# Mutating an antibody Fv against PqqD

The target is coenzyme PQQ synthesis protein D (PqqD) from Bacillales: MTNVYLAEQQITQSPDSIVSDMNGEKVMFSIASGKYYNLGLIGGRIWELIATPTTARELVEKLLQEYNVSRTACEEQVDAFLRRLHQESLIEVRNLEAHR

The starting antibody Fv is: VH: DVQLQESGPSLVKPSQTLSLTCSVTGDSVSSGLWSWIRKFPGNRLEYMGFVIPFDITKYNPSLKSRISITRDTSKNQYYLDLNSVTTEDTATYYCANGILQYWGQGTLVTVSA VL: DIVLTQSPATLSVTPGNSVSLSCRASQSVVYTLHWYQQKSHESPRLLIKYANQLESGIPSRFSGSGSGTDFTLSINSVETEDFGMYFCQQDLKGIMTFGGGTKLEIK

Backbone model:
Amino acid sequence: MTNVYLAEQQITQSPDSIVSDMNGEKVMFSIASGKYYNLGLIGGRIWELIATPTTARELVEKLLQEYNVSRTACEEQVDAFLRRLHQESLIEVRNLEAHR
Amino acid sequence: DVQLQESGPSLVKPSQTLSLTCSVTGDSVSSGLWSWIRKFPGNRLEYMGFVIPFDITKYNPSLKSRISITRDTSKNQYYLDLNSVTTEDTATYYCANGILQYWGQGTLVTVSA
Amino acid sequence: DIVLTQSPATLSVTPGNSVSLSCRASQSVVYTLHWYQQKSHESPRLLIKYANQLESGIPSRFSGSGSGTDFTLSINSVETEDFGMYFCQQDLKGIMTFGGGTKLEIK
């Protein structure tokens, strides 16, 4: 069990990305790094869901409604995927309490 | 160290196609983002468009029907074609990479009868 | 379309004084705003990337601030080599536009 992303942290797409659809999978280009990333089909769905600020809990709840997976497996896979996107600067993570 | 150099005609007649080449050394046009920008008389800059891998392009909407940006990875060059030019297309044309960190020297293109 | 409005259009300054140049976006560009300097007969030069990141090789008297719609380029103790045109540019999700520029000139 991991909780790298807390319920209060909001996750959104980086403003520094260009997205294209190729063969039903989303491919992303980072302007800053000049790198391409293939998100896959499930990763593409996660990307769509974080087009608006979304917490990891909200994301997991949505995916559990759409896929037949256990909560534990979904949480682990979402956390790993979001952590990878964060390492590549493809998502923005912010604390809701940062704005008073 | 990345270097870009524009080349092409300095004079083009109205209604013709303006064609420019950007030659790149120190990096490969097969990866990254490659742009064309122009500066009009009066110091106004206009972003024209870019090409990225898989020949994906994005163009300034004001130019969309007239502009084409292409690459030749074997020559490490990329190109600008601007169709149906008018005197209002007279400008200094620059090629640039990425977040516009490296720029060519610029080439003045005059559109005149 | 995202419009960047730079003000003032012209700024006259005596070397040694400090100045601030404004760039205002018609909608939020978050932090994807960059600043360039262009001197006569030269290509533009990147000064500040992503609102506040000083580009390598640029003097520390240059700094950037702001986010969303309001951005500022500051030059502490202007030097004679700093005169020329200054442009902001945004690239939010690959939508690319330039501001109209500010001319920095000697007073």
């Amino acid at each position: 069990m991991t909780n790298v992303y807390l319920a209060e942290q909001q996750i959104t797409q980086s403003p520094d990305s260009i997205v294209s659809d190729m063969n039903g999978e989303k491919v992303m280009f980072s302007i800053a790094s000049g790198k391409y990333y293939n998100l896959g089909l499930i990763g593409g769905r996660i990307w769509e869901l974080i087009a608006t600020p979304t917490t990891a809990r909200e994301l997991v709840e949505k995916l559990l409604q759409e896929y037949n997976v256990s909560r534990t497996a979904c949480e682990e896979q979402v956390d790993a995927f979001l952590r990878r996107l964060h390492q590549e600067s493809l998502i923005e993570v912010r604390n809701l309490e940062a704005h008073r | 160290d990345v270097q870009l150099q524009e080349s092409g005609p300095s004079l083009v007649k109205p209604s013709q196609t303006l064609s420019l080449t950007c030659s790149v050394t120190g990096d490969s046009v097969s990866s990254g983002l490659w742009s064309w920008i122009r500066k009009f008389p009066g110091n106004r800059l206009e972003y024209m468009g870019f090409v990225i891998p898989f020949d994906i392009t994005k163009y300034n909407p004001s130019l969309k029907s007239r502009i084409s940006i292409t690459r030749d990875t074997s020559k490490n060059q990329y190109y600008l074609d601007l169709n149906s030019v008018t005197t209002e297309d007279t400008a200094t044309y620059y090629c640039a990479n990425g977040i516009l960190q490296y720029w060519g020297q610029g080439t003045l293109v005059t559109v005149s009868a | 379309d995202i419009v960047l409005t730079q003000s003032p259009a012209t700024l006259s300054v005596t070397p040694g004084n400090s100045v601030s140049l404004s760039c205002r976006a018609s909608q939020s560009v978050v932090y994807t705003l960059h600043w360039y300097q262009q001197k006569s007969h030269e290509s533009p030069r990147l000064l500040i990337k992503y609102a506040n990141q000083l580009e390598s090789g640029i003097p520390s008297r240059f700094s950037g601030s702001g986010s969303g719609t309001d951005f500022t380029l500051s030059i502490n103790s202007v030097e004679t080599e700093d005169f020329g045109m200054y442009f902001c540019q945004q690239d939010l999700k690959g939508i690319m536009t330039f501001g109209g520029g500010t001319k920095l000139e000697i007073k």

The heavy chain faces target I18, S20, M22, F29, I31 and Y36, mostly on strands. The light chain faces target loop residues P15, D16 and A32, and strand residues Q13 and E92.

All structures here, and all gains, losses and ties in binding, are computational estimates rather than measurements. Numbering is sequential along each chain. Each round mutates the template, the best design so far.

## Round 1: light-chain V30→T, Y31→K, Y50→E

Problem: Light-chain V30 and Y31 touch target P15, while Y31 and Y50 hydrogen-bond to target E92 and D16, respectively. Would this variant bind better or worse than the template?

Solution: Far worse, by prediction, with no reliable placement on the target. Glutamate may repel target D16, but the three effects cannot be separated.

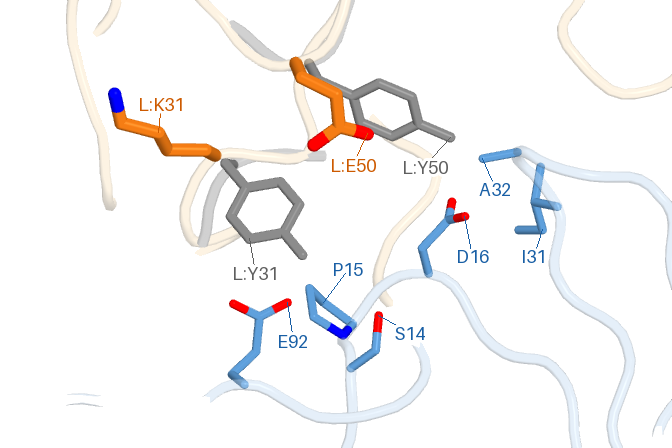
Light-chain Y31→K and Y50→E are overlaid on the template's pose near target D16 and E92, with old side chains gray, new ones orange and target residues blue. Here and below, any dashes link polar atoms that lie close in one sampled model; only those that persist from model to model count as bonds in the text.

## Round 2: heavy-chain L33→P

Problem: Heavy-chain L33, in CDR-H1, rests against target F29 and I31. Is proline deleterious to binding?

Solution: Yes, severely so in the prediction, and the complex becomes uncertain. Proline may both shrink the hydrophobic contact and distort the backbone.

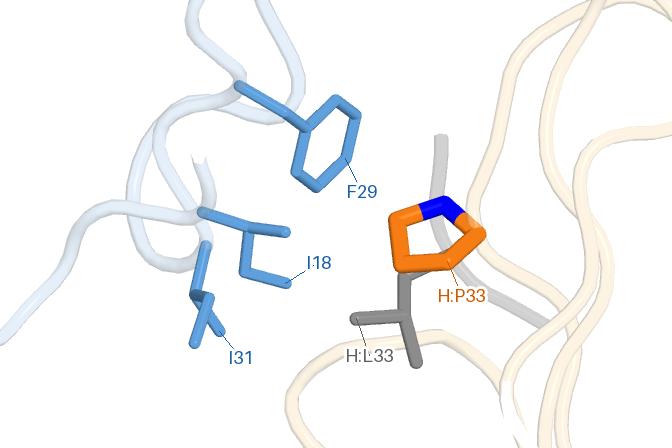
Heavy-chain L33→P is overlaid near target F29 and I31.

## Round 3: heavy-chain G32→K, F54→E; light-chain Y50→G

Problem: Heavy-chain G32 grazes target F29 and G34, heavy-chain F54 meets target M22 and Y36, and light-chain Y50 contacts target D16 and A32. How do these mutations affect recognition?

Solution: Predicted recognition suffers greatly, leaving no dependable contacts. Placing charges against hydrophobic surface and deleting the tyrosine's hydrogen bond are both plausible costs.

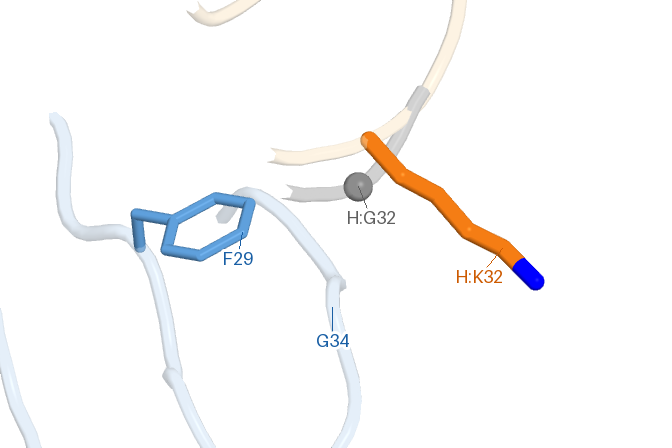
Heavy-chain G32→K is overlaid near target F29 and G34.

## Round 4: heavy-chain G32→W, F54→L; light-chain K93→T

Problem: Heavy-chain G32 skims target F29 and G34, and heavy-chain F54 touches target M22 and Y36. Light-chain K93 hydrogen-bonds to target Q13 and, backbone to backbone, P15. What do these mutations do to binding?

Solution: They greatly weaken computed binding, and no convincing arrangement emerges. Tryptophan may crowd the site, or threonine may fall short of target Q13, but neither is tested alone.

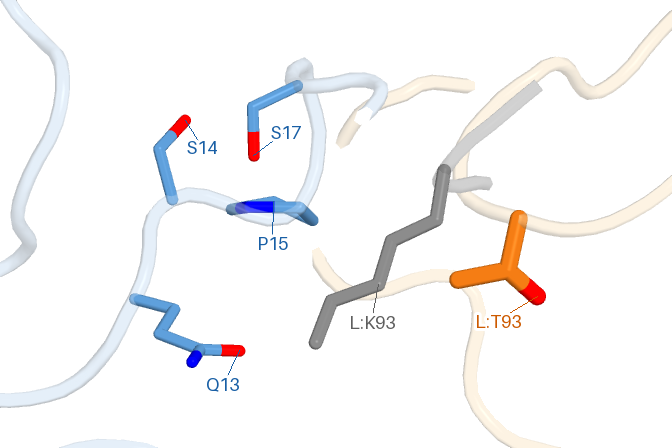
Light-chain K93→T is overlaid near target Q13 and P15.

## Round 5: heavy-chain L33→F

Problem: Heavy-chain L33 contacts target F29 and I31. Would the phenylalanine variant bind better or worse?

Solution: It is predicted to bind far worse, in no clear orientation. Since proline also loses, leucine's shape probably matters as well as its hydrophobicity.

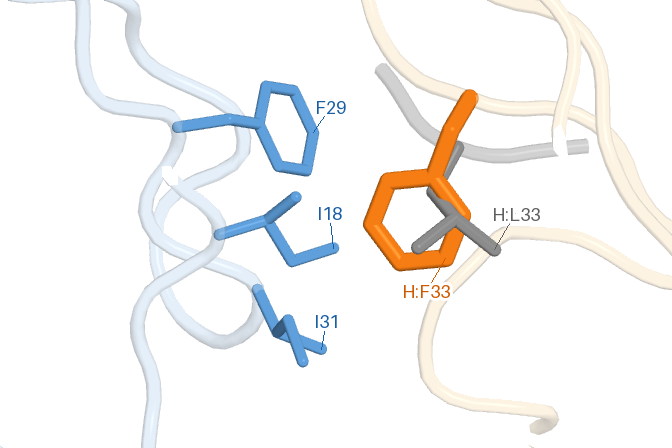
Heavy-chain L33→F is overlaid near target I18, F29 and I31.

## Round 6: heavy-chain L33→T, I52→R; light-chain Y50→T

Problem: Heavy-chain L33 and I52 both lean on target F29, and light-chain Y50 hydrogen-bonds to target D16. Is this combination deleterious?

Solution: Yes, modelled binding declines, and the new contacts are uncertain. Polar groups around target F29 could be responsible, as could a shorter reach toward D16.

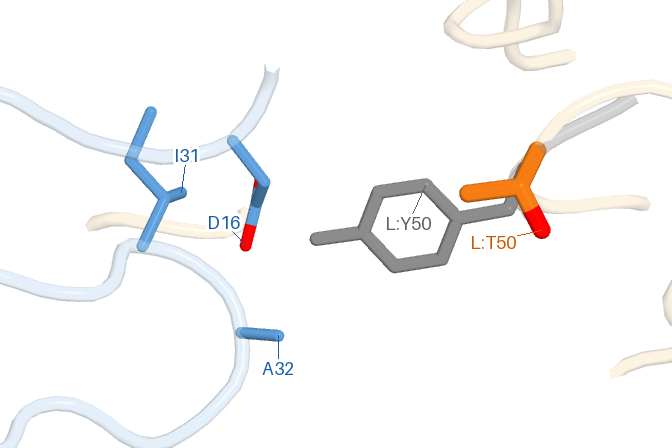
Light-chain Y50→T is overlaid near target D16 and A32.

## Round 7: light-chain Y31→A

Problem: Light-chain Y31, in CDR-L1, lies against target P15 and E92, hydrogen-bonding to the latter. How does alanine affect recognition?

Solution: Recognition is expected to suffer, and the Fv cannot be placed reliably. Alanine lacks both ring and hydroxyl, suggesting that the packing, the hydrogen bond or both matter.

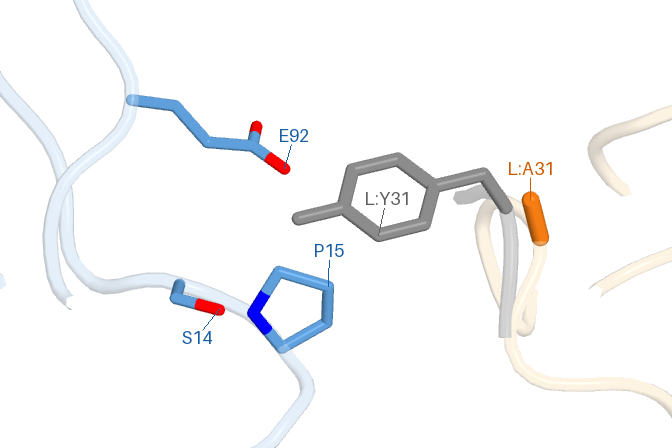
Light-chain Y31→A is shown with target P15 and E92.

## Round 8: heavy-chain I52→W; light-chain T32→I, K93→M

Problem: Heavy-chain I52 touches target F29. Light-chain T32 and K93 touch target P15, with K93 also hydrogen-bonding to target Q13. What do these mutations do to binding?

Solution: Predicted binding weakens sharply, with no trustworthy complex. Tryptophan may be too bulky, and methionine lacks lysine's hydrogen-bonding amine, though the cause remains unresolved.

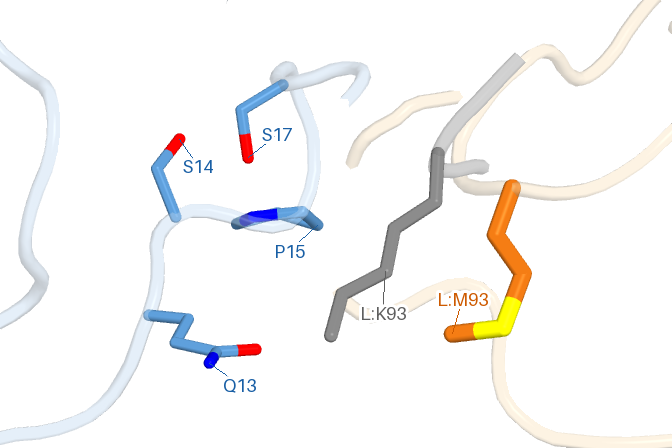
Light-chain K93→M is overlaid near target Q13 and P15.

## Round 9: heavy-chain I56→S

Problem: Heavy-chain I56, in CDR-H2, sits against target S20. Would the serine variant bind better or worse?

Solution: Far worse, as computed, and its position on the target is unclear. Although target S20 is polar, isoleucine probably supplies packing that a small serine cannot.

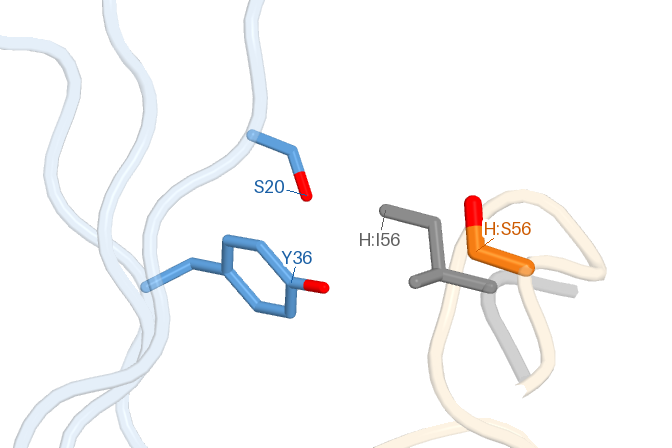
Heavy-chain I56→S is overlaid near target S20 and Y36.

## Round 10: heavy-chain F54→L

Problem: Heavy-chain F54, in CDR-H2, presses against target M22 and Y36. Is leucine deleterious?

Solution: No, it is predicted to be advantageous, and this variant becomes the template. Leucine keeps target Y36 and trades M22 for V27, while heavy-chain L33 loses touch with target I31. A smaller, branched hydrophobic side chain may fit these strands better. The loss in round 4 therefore probably involves the accompanying mutations.

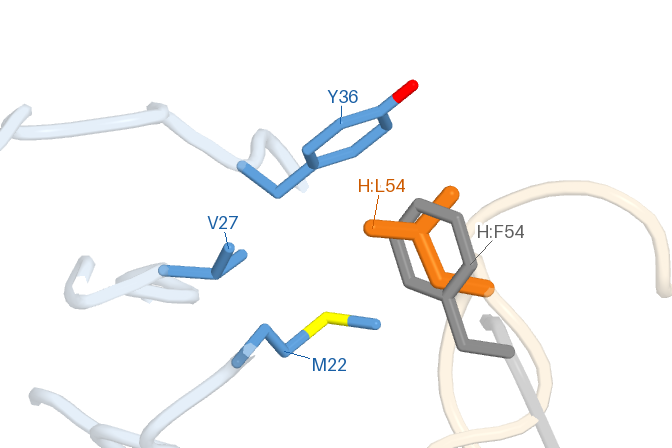
Heavy-chain F54→L is shown with target M22, V27 and Y36.

## Round 11: light-chain Y31→S

Problem: In the new template, light-chain Y31 still touches target P15 and hydrogen-bonds to target E92. How does serine affect recognition?

Solution: Modelled recognition suffers. Serine makes no lasting target contact. Together with the alanine result, this suggests that a hydroxyl is insufficient without the ring's reach and surface.

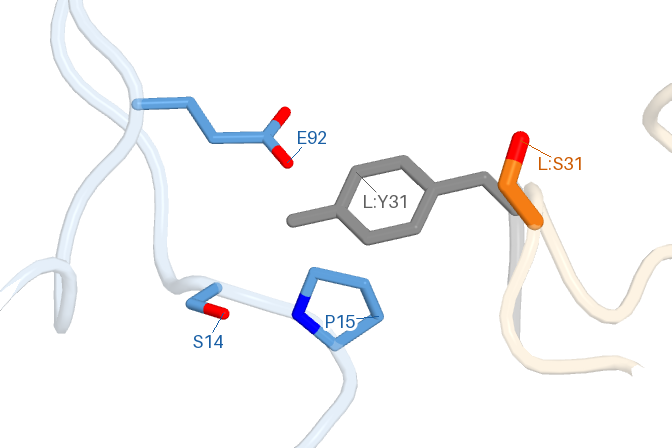
Light-chain Y31→S is shown with target P15 and E92.

## Round 12: heavy-chain G32→Y, I56→T; light-chain Y31→H

Problem: Heavy-chain G32 brushes target F29 and G34, heavy-chain I56 now meets target S20 and M22, and light-chain Y31 contacts target P15 and E92. What do these mutations do to binding?

Solution: They greatly weaken predicted binding, leaving the geometry unsettled. The isoleucine and tyrosine are each sensitive to single mutations, so losing either may contribute, as may replacing glycine with a ring.

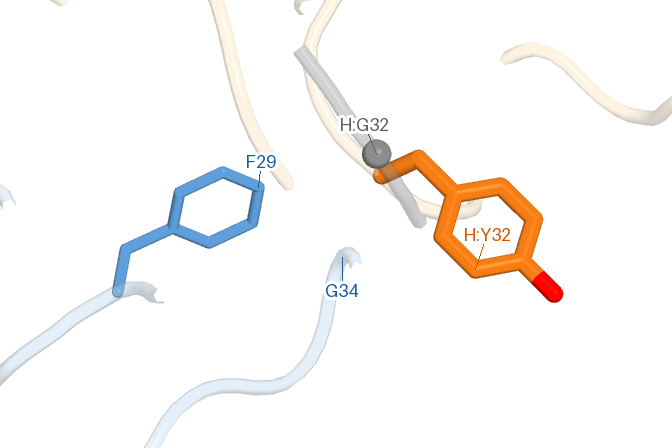
Heavy-chain G32→Y is overlaid near target F29 and G34.

## Round 13: heavy-chain L54→D; light-chain T32→M, Y50→A

Problem: Heavy-chain L54 touches target V27 and Y36, light-chain T32 touches target P15, and light-chain Y50 hydrogen-bonds to target D16. Would this variant bind better or worse?

Solution: The prediction is far worse, without a dependable bound structure. Aspartate probably suits the hydrophobic patch poorly, and alanine cannot replace tyrosine's hydrogen bond, but individual costs are unknown.

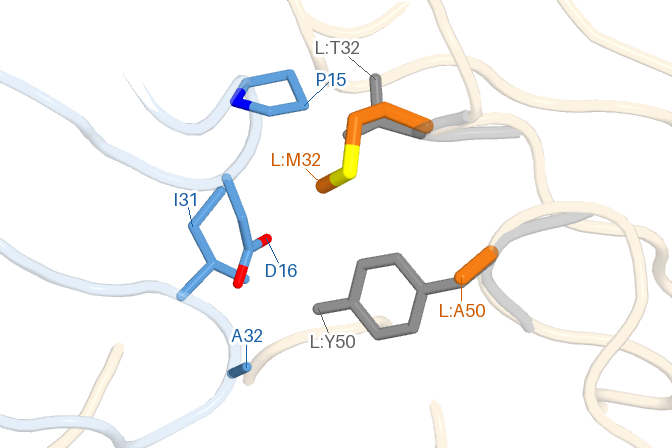
Light-chain T32→M and Y50→A are overlaid near target P15 and D16.

## Round 14: light-chain T32→V, E55→V, D91→T

Problem: Light-chain T32 touches target P15, and light-chain E55 has no consistent target contact. Light-chain D91, in CDR-L3, touches target I31 and lies near target D16, another acidic residue. Is this combination deleterious?

Solution: No, computed binding improves, and all three mutations join the template. Light-chain V32 contacts target P15 and D16, light-chain T91 grazes target P15 and I31, and light-chain V55 remains unengaged. Heavy-chain L33 regains target I31, which heavy-chain I99 now also reaches. Relief of repulsion near target D16 is a plausible reason, though no single mutation can take the credit.

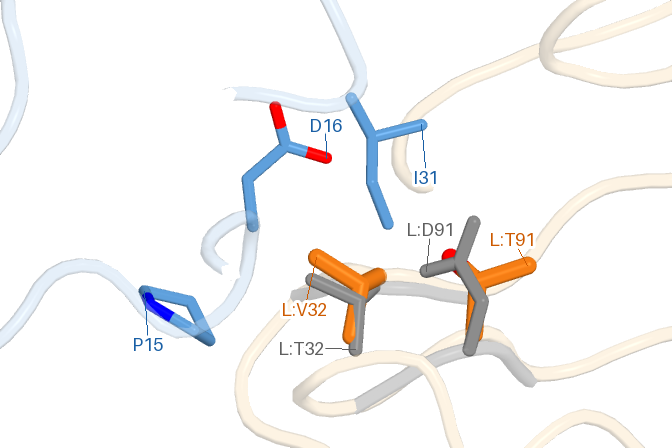
Light-chain T32→V and D91→T are shown with target P15, D16 and I31.

## Round 15: heavy-chain S31→G

Problem: Heavy-chain S31, in CDR-H1, makes no persistent target contact. How does glycine affect recognition?

Solution: Predicted recognition looks essentially the same, so the template keeps serine. Glycine is equally unengaged, which probably explains the tie.

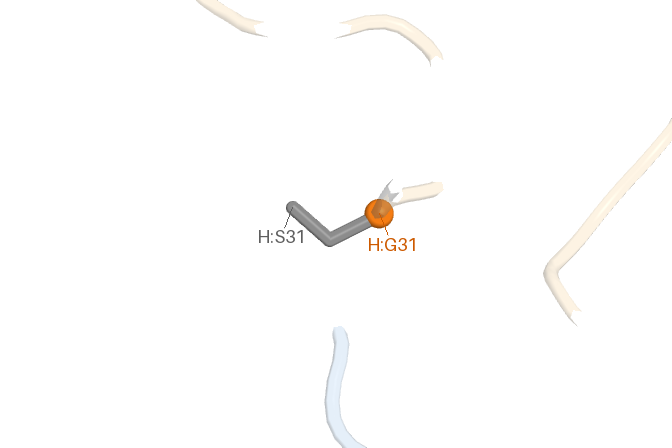
Heavy-chain S31→G is shown with no target residue near enough to draw.

## The resulting design

The best design, from round 14, is: VH: DVQLQESGPSLVKPSQTLSLTCSVTGDSVSSGLWSWIRKFPGNRLEYMGFVIPLDITKYNPSLKSRISITRDTSKNQYYLDLNSVTTEDTATYYCANGILQYWGQGTLVTVSA VL: DIVLTQSPATLSVTPGNSVSLSCRASQSVVYVLHWYQQKSHESPRLLIKYANQLVSGIPSRFSGSGSGTDFTLSINSVETEDFGMYFCQQTLKGIMTFGGGTKLEIK

It carries heavy-chain F54→L and light-chain T32→V, E55→V and D91→T. It is predicted to bind far better than the starting Fv, with moderate confidence in the modelled interface.

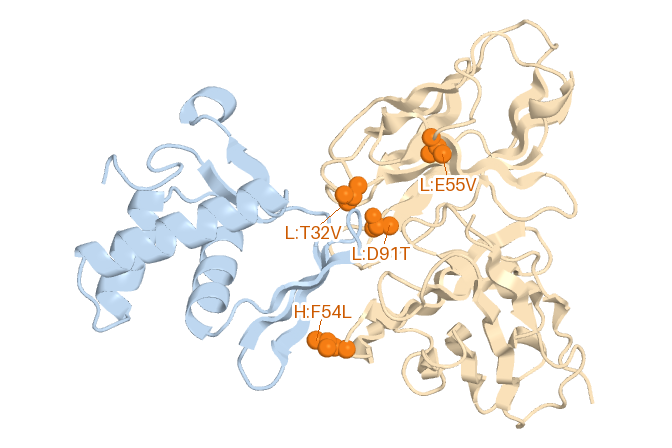
The final complex shows the target in pale blue, the Fv in pale orange and the mutated side chains as orange spheres.

## What PqqD wants from a binder

The predictions favor well-fitted hydrophobic side chains across the target's strands. Heavy-chain L33, I52 and P53 gather around target F29, heavy-chain L54 and I56 cover target S20, M22, V27 and Y36, and heavy-chain F50 and I99 meet target I18 and I31, respectively.

They also favor keeping light-chain Y31, Y50 and K93 as hydrogen-bond partners for target E92, D16 and Q13, respectively, though only Y31 is tested alone. Light-chain V30, V32 and L92 supply nonpolar contact with target P15, and uncharged residues at light-chain 32, 55 and 91 are favored as a set.

The predictions argue against proline or phenylalanine at heavy-chain 33, serine at heavy-chain 56 and small residues at light-chain 31. More tentatively, from combined mutations, they discourage bulk at heavy-chain 32, charges against the hydrophobic strands and acidic side chains beside target D16.